The target is a dienelactone hydrolase family protein from Bacillus, possibly one domain of it. The site combines a strand and its adjoining loops with neighboring helices, offering a nanobody exposed backbone, nonpolar patches and acidic side chains.

Target sequence: MHTSKQKPVMILVHEIYGINDHMKSMIDHFDKAGFEVYCPHLLGQAKHFPYASENEAYDYFMNKVGFDESVKIVLNVAKELKTKNAERDMSDRF

Starting nanobody sequence: QVQLVESGGGLVQAEGSLRLSCLVSGDVSNLNNMGWYRQAPGKQREFVARIIEGAVPRYADSVRGRFTISKDNSKKTLYLQMGSLQPEDTAVYYCRLNLDRAYWGQGTQVTVSS

Predicted structure:
Amino acid sequence: MHTSKQKPVMILVHEIYGINDHMKSMIDHFDKAGFEVYCPHLLGQAKHFPYASENEAYDYFMNKVGFDESVKIVLNVAKELKTKNAERDMSDRF
Amino acid sequence: QVQLVESGGGLVQAEGSLRLSCLVSGDVSNLNNMGWYRQAPGKQREFVARIIEGAVPRYADSVRGRFTISKDNSKKTLYLQMGSLQPEDTAVYYCRLNLDRAYWGQGTQVTVSS
């Protein structure tokens, strides 16, 4: 059994546009910099807007998602990441 | 009792595809943190992919772009779509559910011939 190196965890929150190509590039950048990156999809999986569609993105975020729900999604992801240490305990026993 | 049962493994030629399934049975509070791991002969079990509810899935570098993790909560089933398979992907693949502790399946063998 080995002690694994733990990467620092990063929760990366996307802009009102969702997880577009820019956010995918940012996720990749921080992953390559040594972070274990998690990006909550606050607009729902695969939903995103181009930067030219600012008003549509803003309206969608404000009227379909909302700040309170966004915080709830982020907090649920953070909660699941707190249990990450159970993986290490299981590995140490074998 | 919580049980995880993997299926869909087998023998496949290089550049082929397989889809693994992992059925979760028993009373579980959630399926929010699930993943796939693999263990090749003589090697340690290694991370393949993880899906945390509400976040973009995460992949090991060696499988990124070739494998896709997904989940169907209504069927209590985790999936791994494996494409462009190479001999180096040969391993026993394990499903994991993280709750109060880690729950593991018994694994399914994937063998990729050259």

Numbering runs sequentially along each chain, without an antibody numbering scheme. All structures and effects on binding are computed predictions, not measurements. Each design is compared with the template, the best sequence so far, and changed residues always belong to the binder.

The first design, N33->D + I52->P + G54->N, is predicted to bind far worse than the starting template and has no reliable pose. In the template, CDR1 residue N33 rests against target E80, while in CDR2, I52 lies against target Y38, V77, E80 and L81, and G54 forms a backbone hydrogen bond with target H41. Aspartate may repel E80 and proline may distort the loop, but the effects cannot be separated.

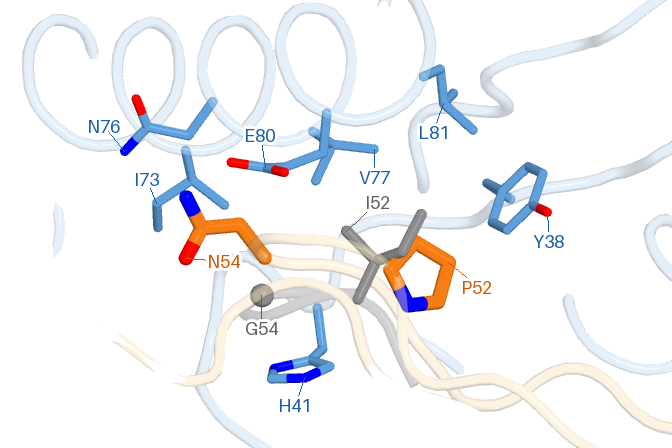
I52->P + G54->N overlaid on the template pose near target Y38, H41, V77 and L81, with old side chains gray, new ones orange and target residues blue. Each close-up shows one of several predicted models, with close polar atoms joined by dashes; the text follows the consensus of the predictions, so the two can differ.

Relative to the template, R50->A + V56->Q strongly disfavors the modelled complex, leaving its geometry uncertain. In CDR2, R50 forms a salt bridge with target E36 and a hydrogen bond with Y38; alanine can make neither. V56 touches target I19 and C39 and pairs with the C39 backbone, a setting that may suit polar glutamine poorly.

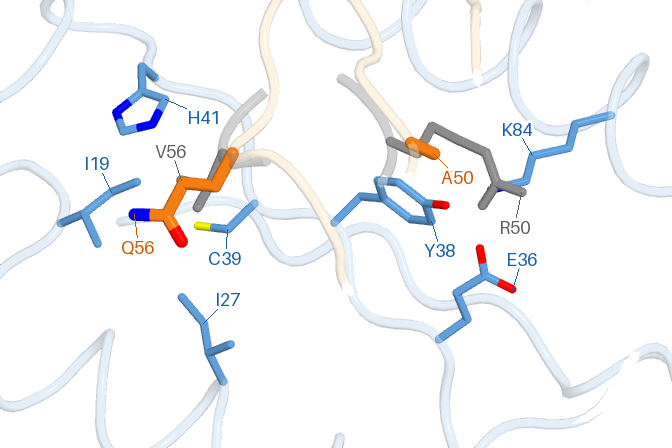
R50->A + V56->Q with target I19, E36, Y38 and C39.

Introduced into the template, R50->Q + I52->Q + V56->I is predicted to loosen binding greatly, and no dependable pose emerges. Although isoleucine keeps position 56 nonpolar, the glutamines remove the charge facing target E36 and put an amide into the largely hydrophobic patch around Y38 and L81.

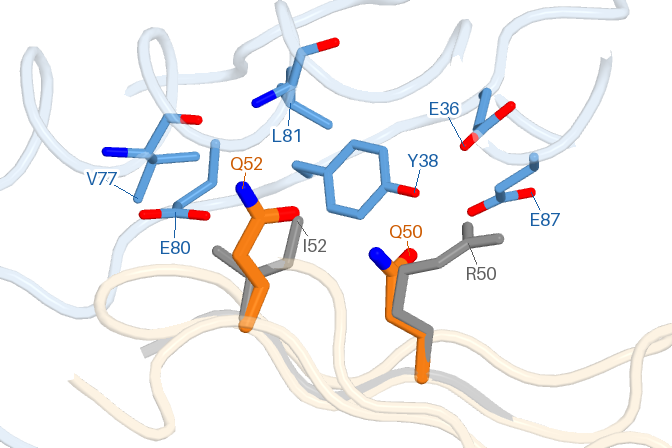
R50->Q + I52->Q overlaid on the template pose near target E36, Y38, V77 and L81.

With N32->D + I52->N, predicted binding worsens sharply and the binder's placement is unresolved. CDR1 residue N32 lies against target E80, so aspartate would bring like charges together. Asparagine at 52 probably also covers the nonpolar patch less well than isoleucine.

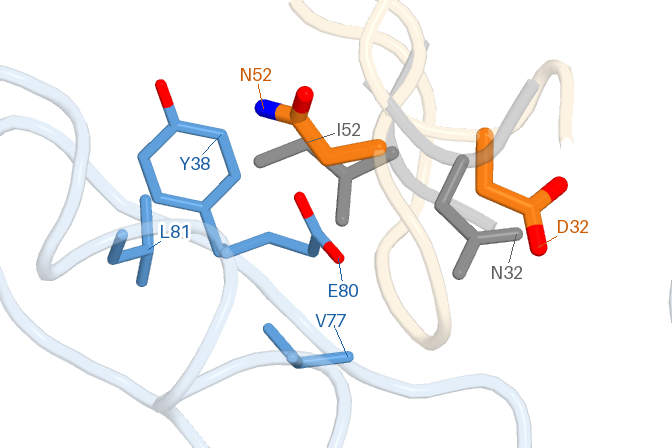
N32->D + I52->N overlaid on the template pose near target Y38, V77, E80 and L81.

R58->L + L99->N appears to disfavor complex formation heavily, with no trustworthy pose computed. R58, in CDR2, forms a salt bridge with target D31 and lies along E36 and Y38, albeit near the positive K7. Since L99 in CDR3 has no consistent target contact, losing the arginine is the likelier cause.

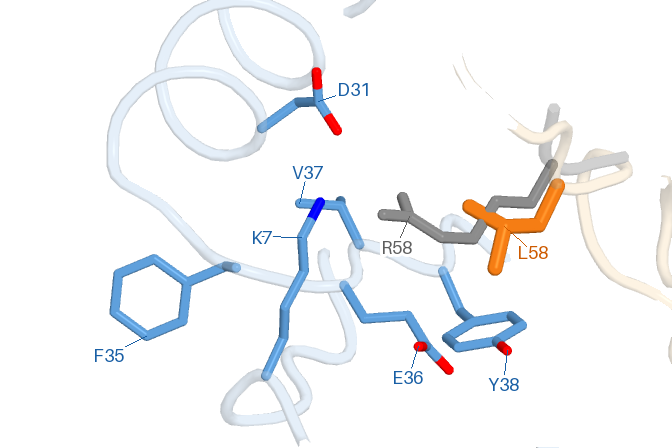
R58->L with target K7, D31, E36 and Y38.

The changes N33->G + G54->A + R96->G weaken predicted binding severely and give no settled pose. The glycines remove the N33 contact with target E80 and the salt bridge from CDR3 residue R96 to target E87, and may make both loops more flexible. The role of alanine at 54 is unclear.

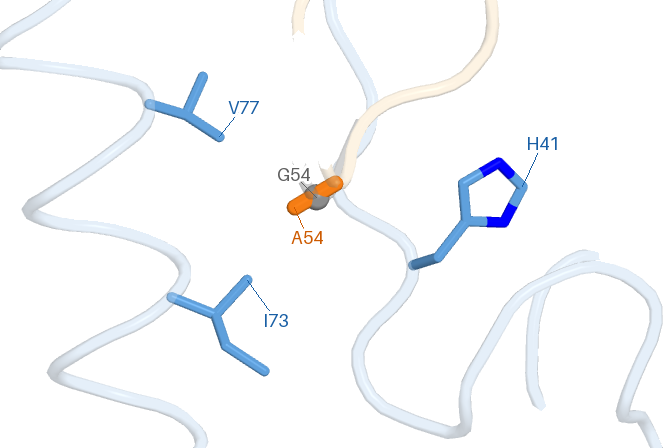
G54->A with target H41, I73 and V77.

For N32->D + G54->R, the computed binding is much poorer and the pose unreliable. An acid again faces target E80, while a long, charged side chain may be hard to accommodate where the binder backbone meets H41.

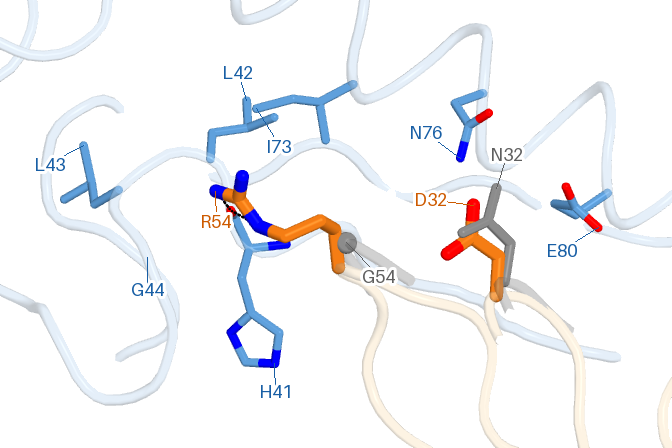
N32->D + G54->R with target H41, I73, N76 and E80.

Compared with the template, N33->K + I52->P + A55->L strongly disfavors the predicted complex, which has no well-defined geometry. Lysine could complement target E80, but proline again replaces the well-packed I52, and leucine may crowd the spot where CDR2 residue A55 meets target V77.

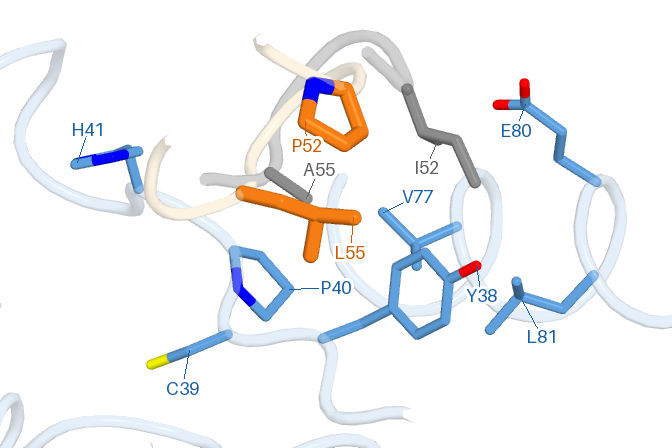
I52->P + A55->L with target Y38, V77, E80 and L81.

Built into the template, R50->K + G54->N + R96->Y tightens predicted binding. K50 gives up the arginine's bonds to target E36 and Y38, but rests against Y38 and forms a salt bridge with E87, the former partner of R96. Y96 contacts target A86, and N54 keeps the H41 backbone bond while adding contact with I73. Elsewhere, binder N33 hydrogen-bonds to the target T83 backbone, and framework Y37 and R45 reach target M90. The broader interface may explain the gain, though no single change can be credited. This design becomes the template.

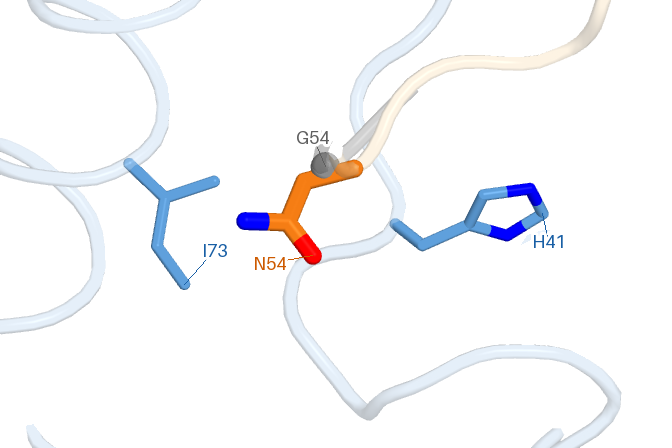
G54->N with target H41 and I73.

With N98->D + A102->D, predicted binding falls far below the new template, and no reliable pose remains. In CDR3, N98 hydrogen-bonds to target E87 and the backbone of T83, N85 and A86, while A102 sits against N85 and A86. Two added acids near E87 may be excessive, or position 102 may not tolerate a charged group.

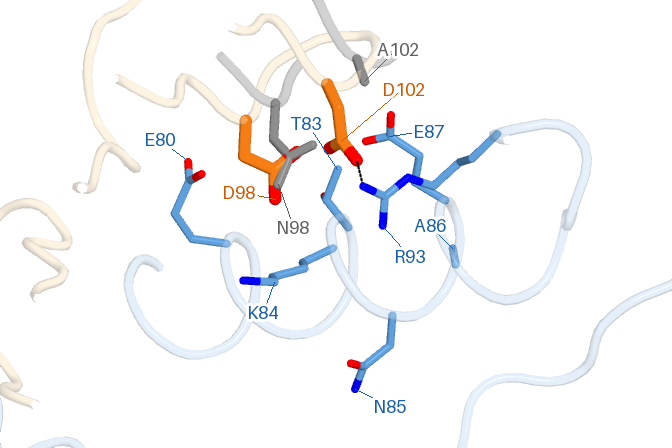
N98->D + A102->D with target T83, N85, A86 and E87.

Relative to the template, R58->S + A102->V greatly disfavors the modelled complex and leaves the pose in doubt. Serine cannot replace the salt bridge to target D31, and branched valine may fit less well than alanine against N85 and A86.

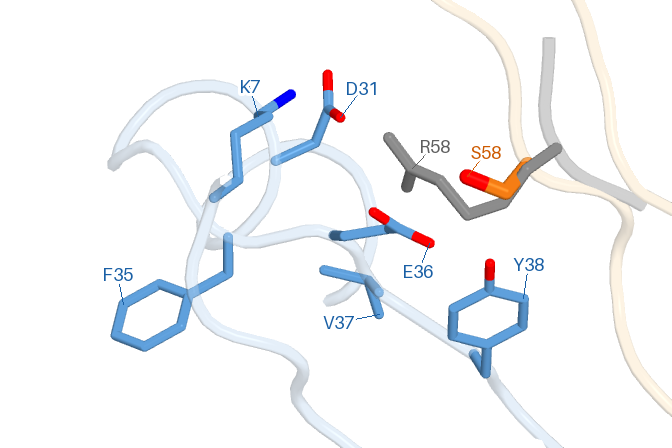
R58->S with target K7, D31, E36 and Y38.

Engineered into the template, N33->R + N98->D is predicted to strengthen binding. R33 trades hydrogen bonds with the backbone of target E80 and T83 for packing against both and a salt bridge with E80. D98 loses the bonds to T83 and E87, whose like charge is now close, but keeps those to the N85 and A86 backbone and engages the N85 side chain. Binder K50 gains bonds to target E36 and Y38, and R58 to the target V37 backbone, while I52 loses V77. Better charge pairing plausibly drives the gain. That D98 is tolerated here casts suspicion on A102->D in the earlier design. Both changes are carried into the template.

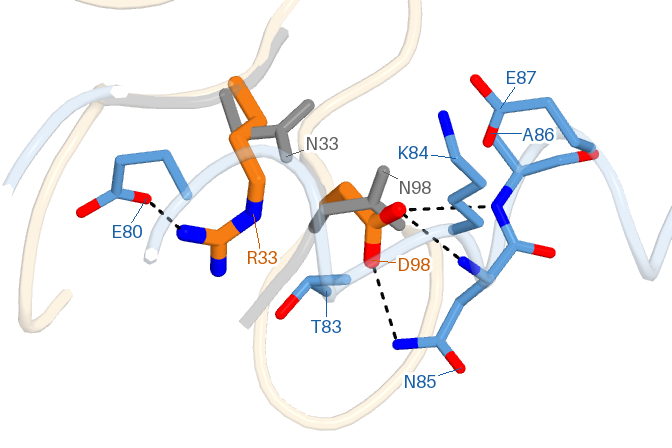
N33->R + N98->D with target E80, T83, N85, A86 and E87.

The design N32->T + A55->V + A102->G has much worse predicted binding. T32 keeps the hydrogen bond and packing that N32 makes with target E80, and V55 adds Y38 to its V77 contact, but G102 only grazes N85 and A86. Binder Y37 and Y96 gain contact with target E87, whereas K50 loses E36 and Y38. Weaker anchoring at positions 50 and 102 may outweigh the additions.

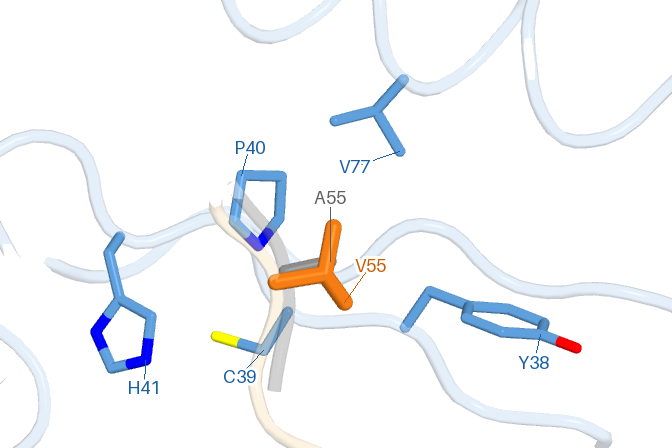
A55->V with target Y38, C39 and V77.

I52->F + R58->N strongly disfavors complex formation in the prediction. F52 retains target Y38, E80 and L81 and also reaches K84, but N58 keeps only the V37 backbone bond, losing D31, E36 and Y38. Binder N32 loses its contacts with target E80 and R33 its packing there, while binder E53 hydrogen-bonds to target N76 and presses against the like-charged E80. The larger ring may displace the loops, compounding the lost salt bridge.

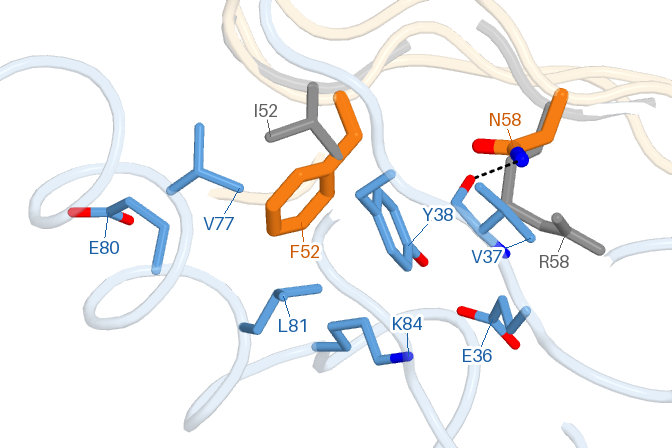
I52->F + R58->N with target E36, V37, Y38, E80 and K84.

In the template, R33->E + Y96->F + D98->Q loosens predicted binding markedly and yields no credible pose. Charge reversal at 33 would turn the salt bridge with target E80 into repulsion. Phenylalanine keeps the ring that meets target A86, but the longer glutamine may misalign the hydrogen bonds to N85 and A86.

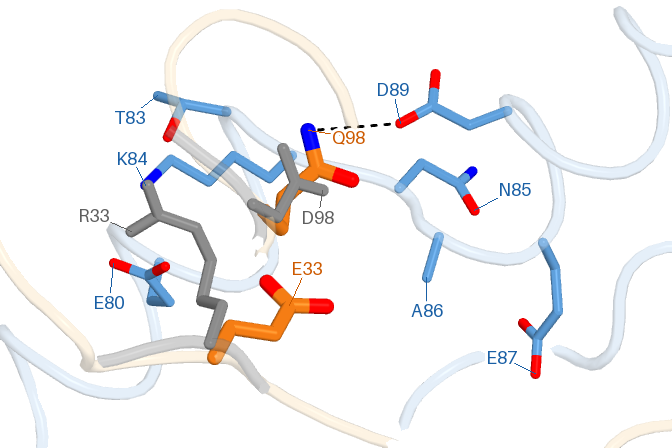
R33->E + D98->Q with target E80, N85, A86 and E87.

For R33->K + E53->Q + R58->S, modelled binding is far weaker. K33 bonds to the backbone of target E80 and T83, and its salt bridge goes to E87 instead of E80. Position 53 in CDR2 only brushes the target before and after. S58 keeps just the Y38 contact, losing D31, E36 and V37, and binder R64 now lies near the like-charged target K7. Losing R58 is a plausible cause, though it is not isolated.

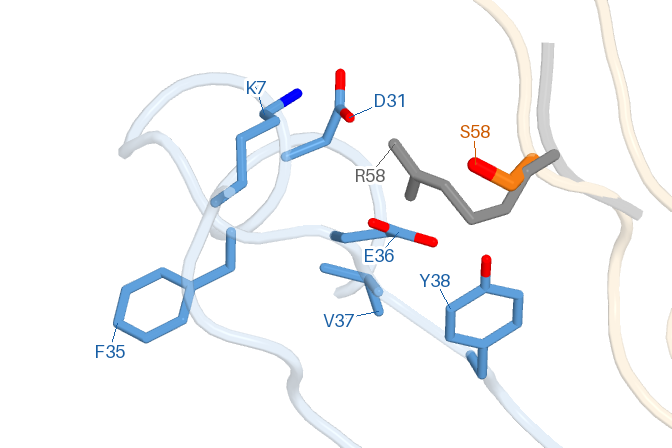
R58->S with target K7, D31, E36, V37 and Y38.

The best design overall carries N33->R + R50->K + G54->N + R96->Y + N98->D. It is predicted to bind far better than the starting nanobody, with moderate confidence in the interface.

Final sequence: QVQLVESGGGLVQAEGSLRLSCLVSGDVSNLNRMGWYRQAPGKQREFVAKIIENAVPRYADSVRGRFTISKDNSKKTLYLQMGSLQPEDTAVYYCYLDLDRAYWGQGTQVTVSS

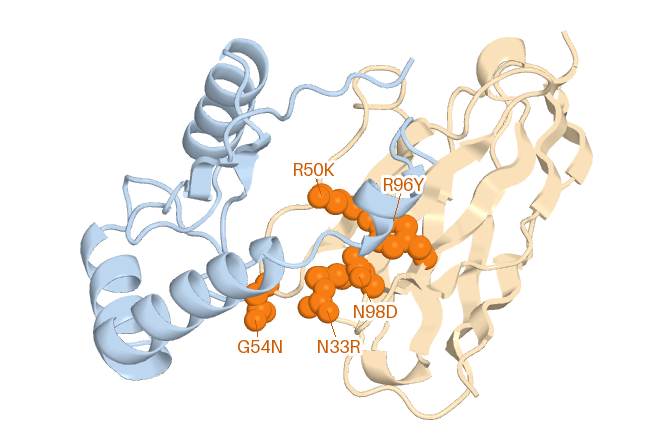
The final complex, with the target pale blue, the binder pale orange and side chains that differ from the start as orange spheres.

The predictions favor a binder that meets this target's acids with positive side chains: R33 for target E80, K50 for E36 and E87, and R58, supported by framework R64, for D31. CDR2 should pair its backbone with target C39 and H41 through V56 and N54, with aliphatic I52 against target Y38 and L81 and small A55 against V77. In CDR3, a short hydrogen-bonding residue at 98 and alanine at 102 suit target N85 and A86. Y96 also contacts A86, and framework Y37, R45 and W104 cover target M90.

The predictions disfavor designs with acids at binder positions 32 or 33, no positive charge at 50, or any tested replacement of I52, R58 or A102. Because every design combines changes, these preferences are inferences, best supported at positions where different substitutions repeatedly accompany a loss.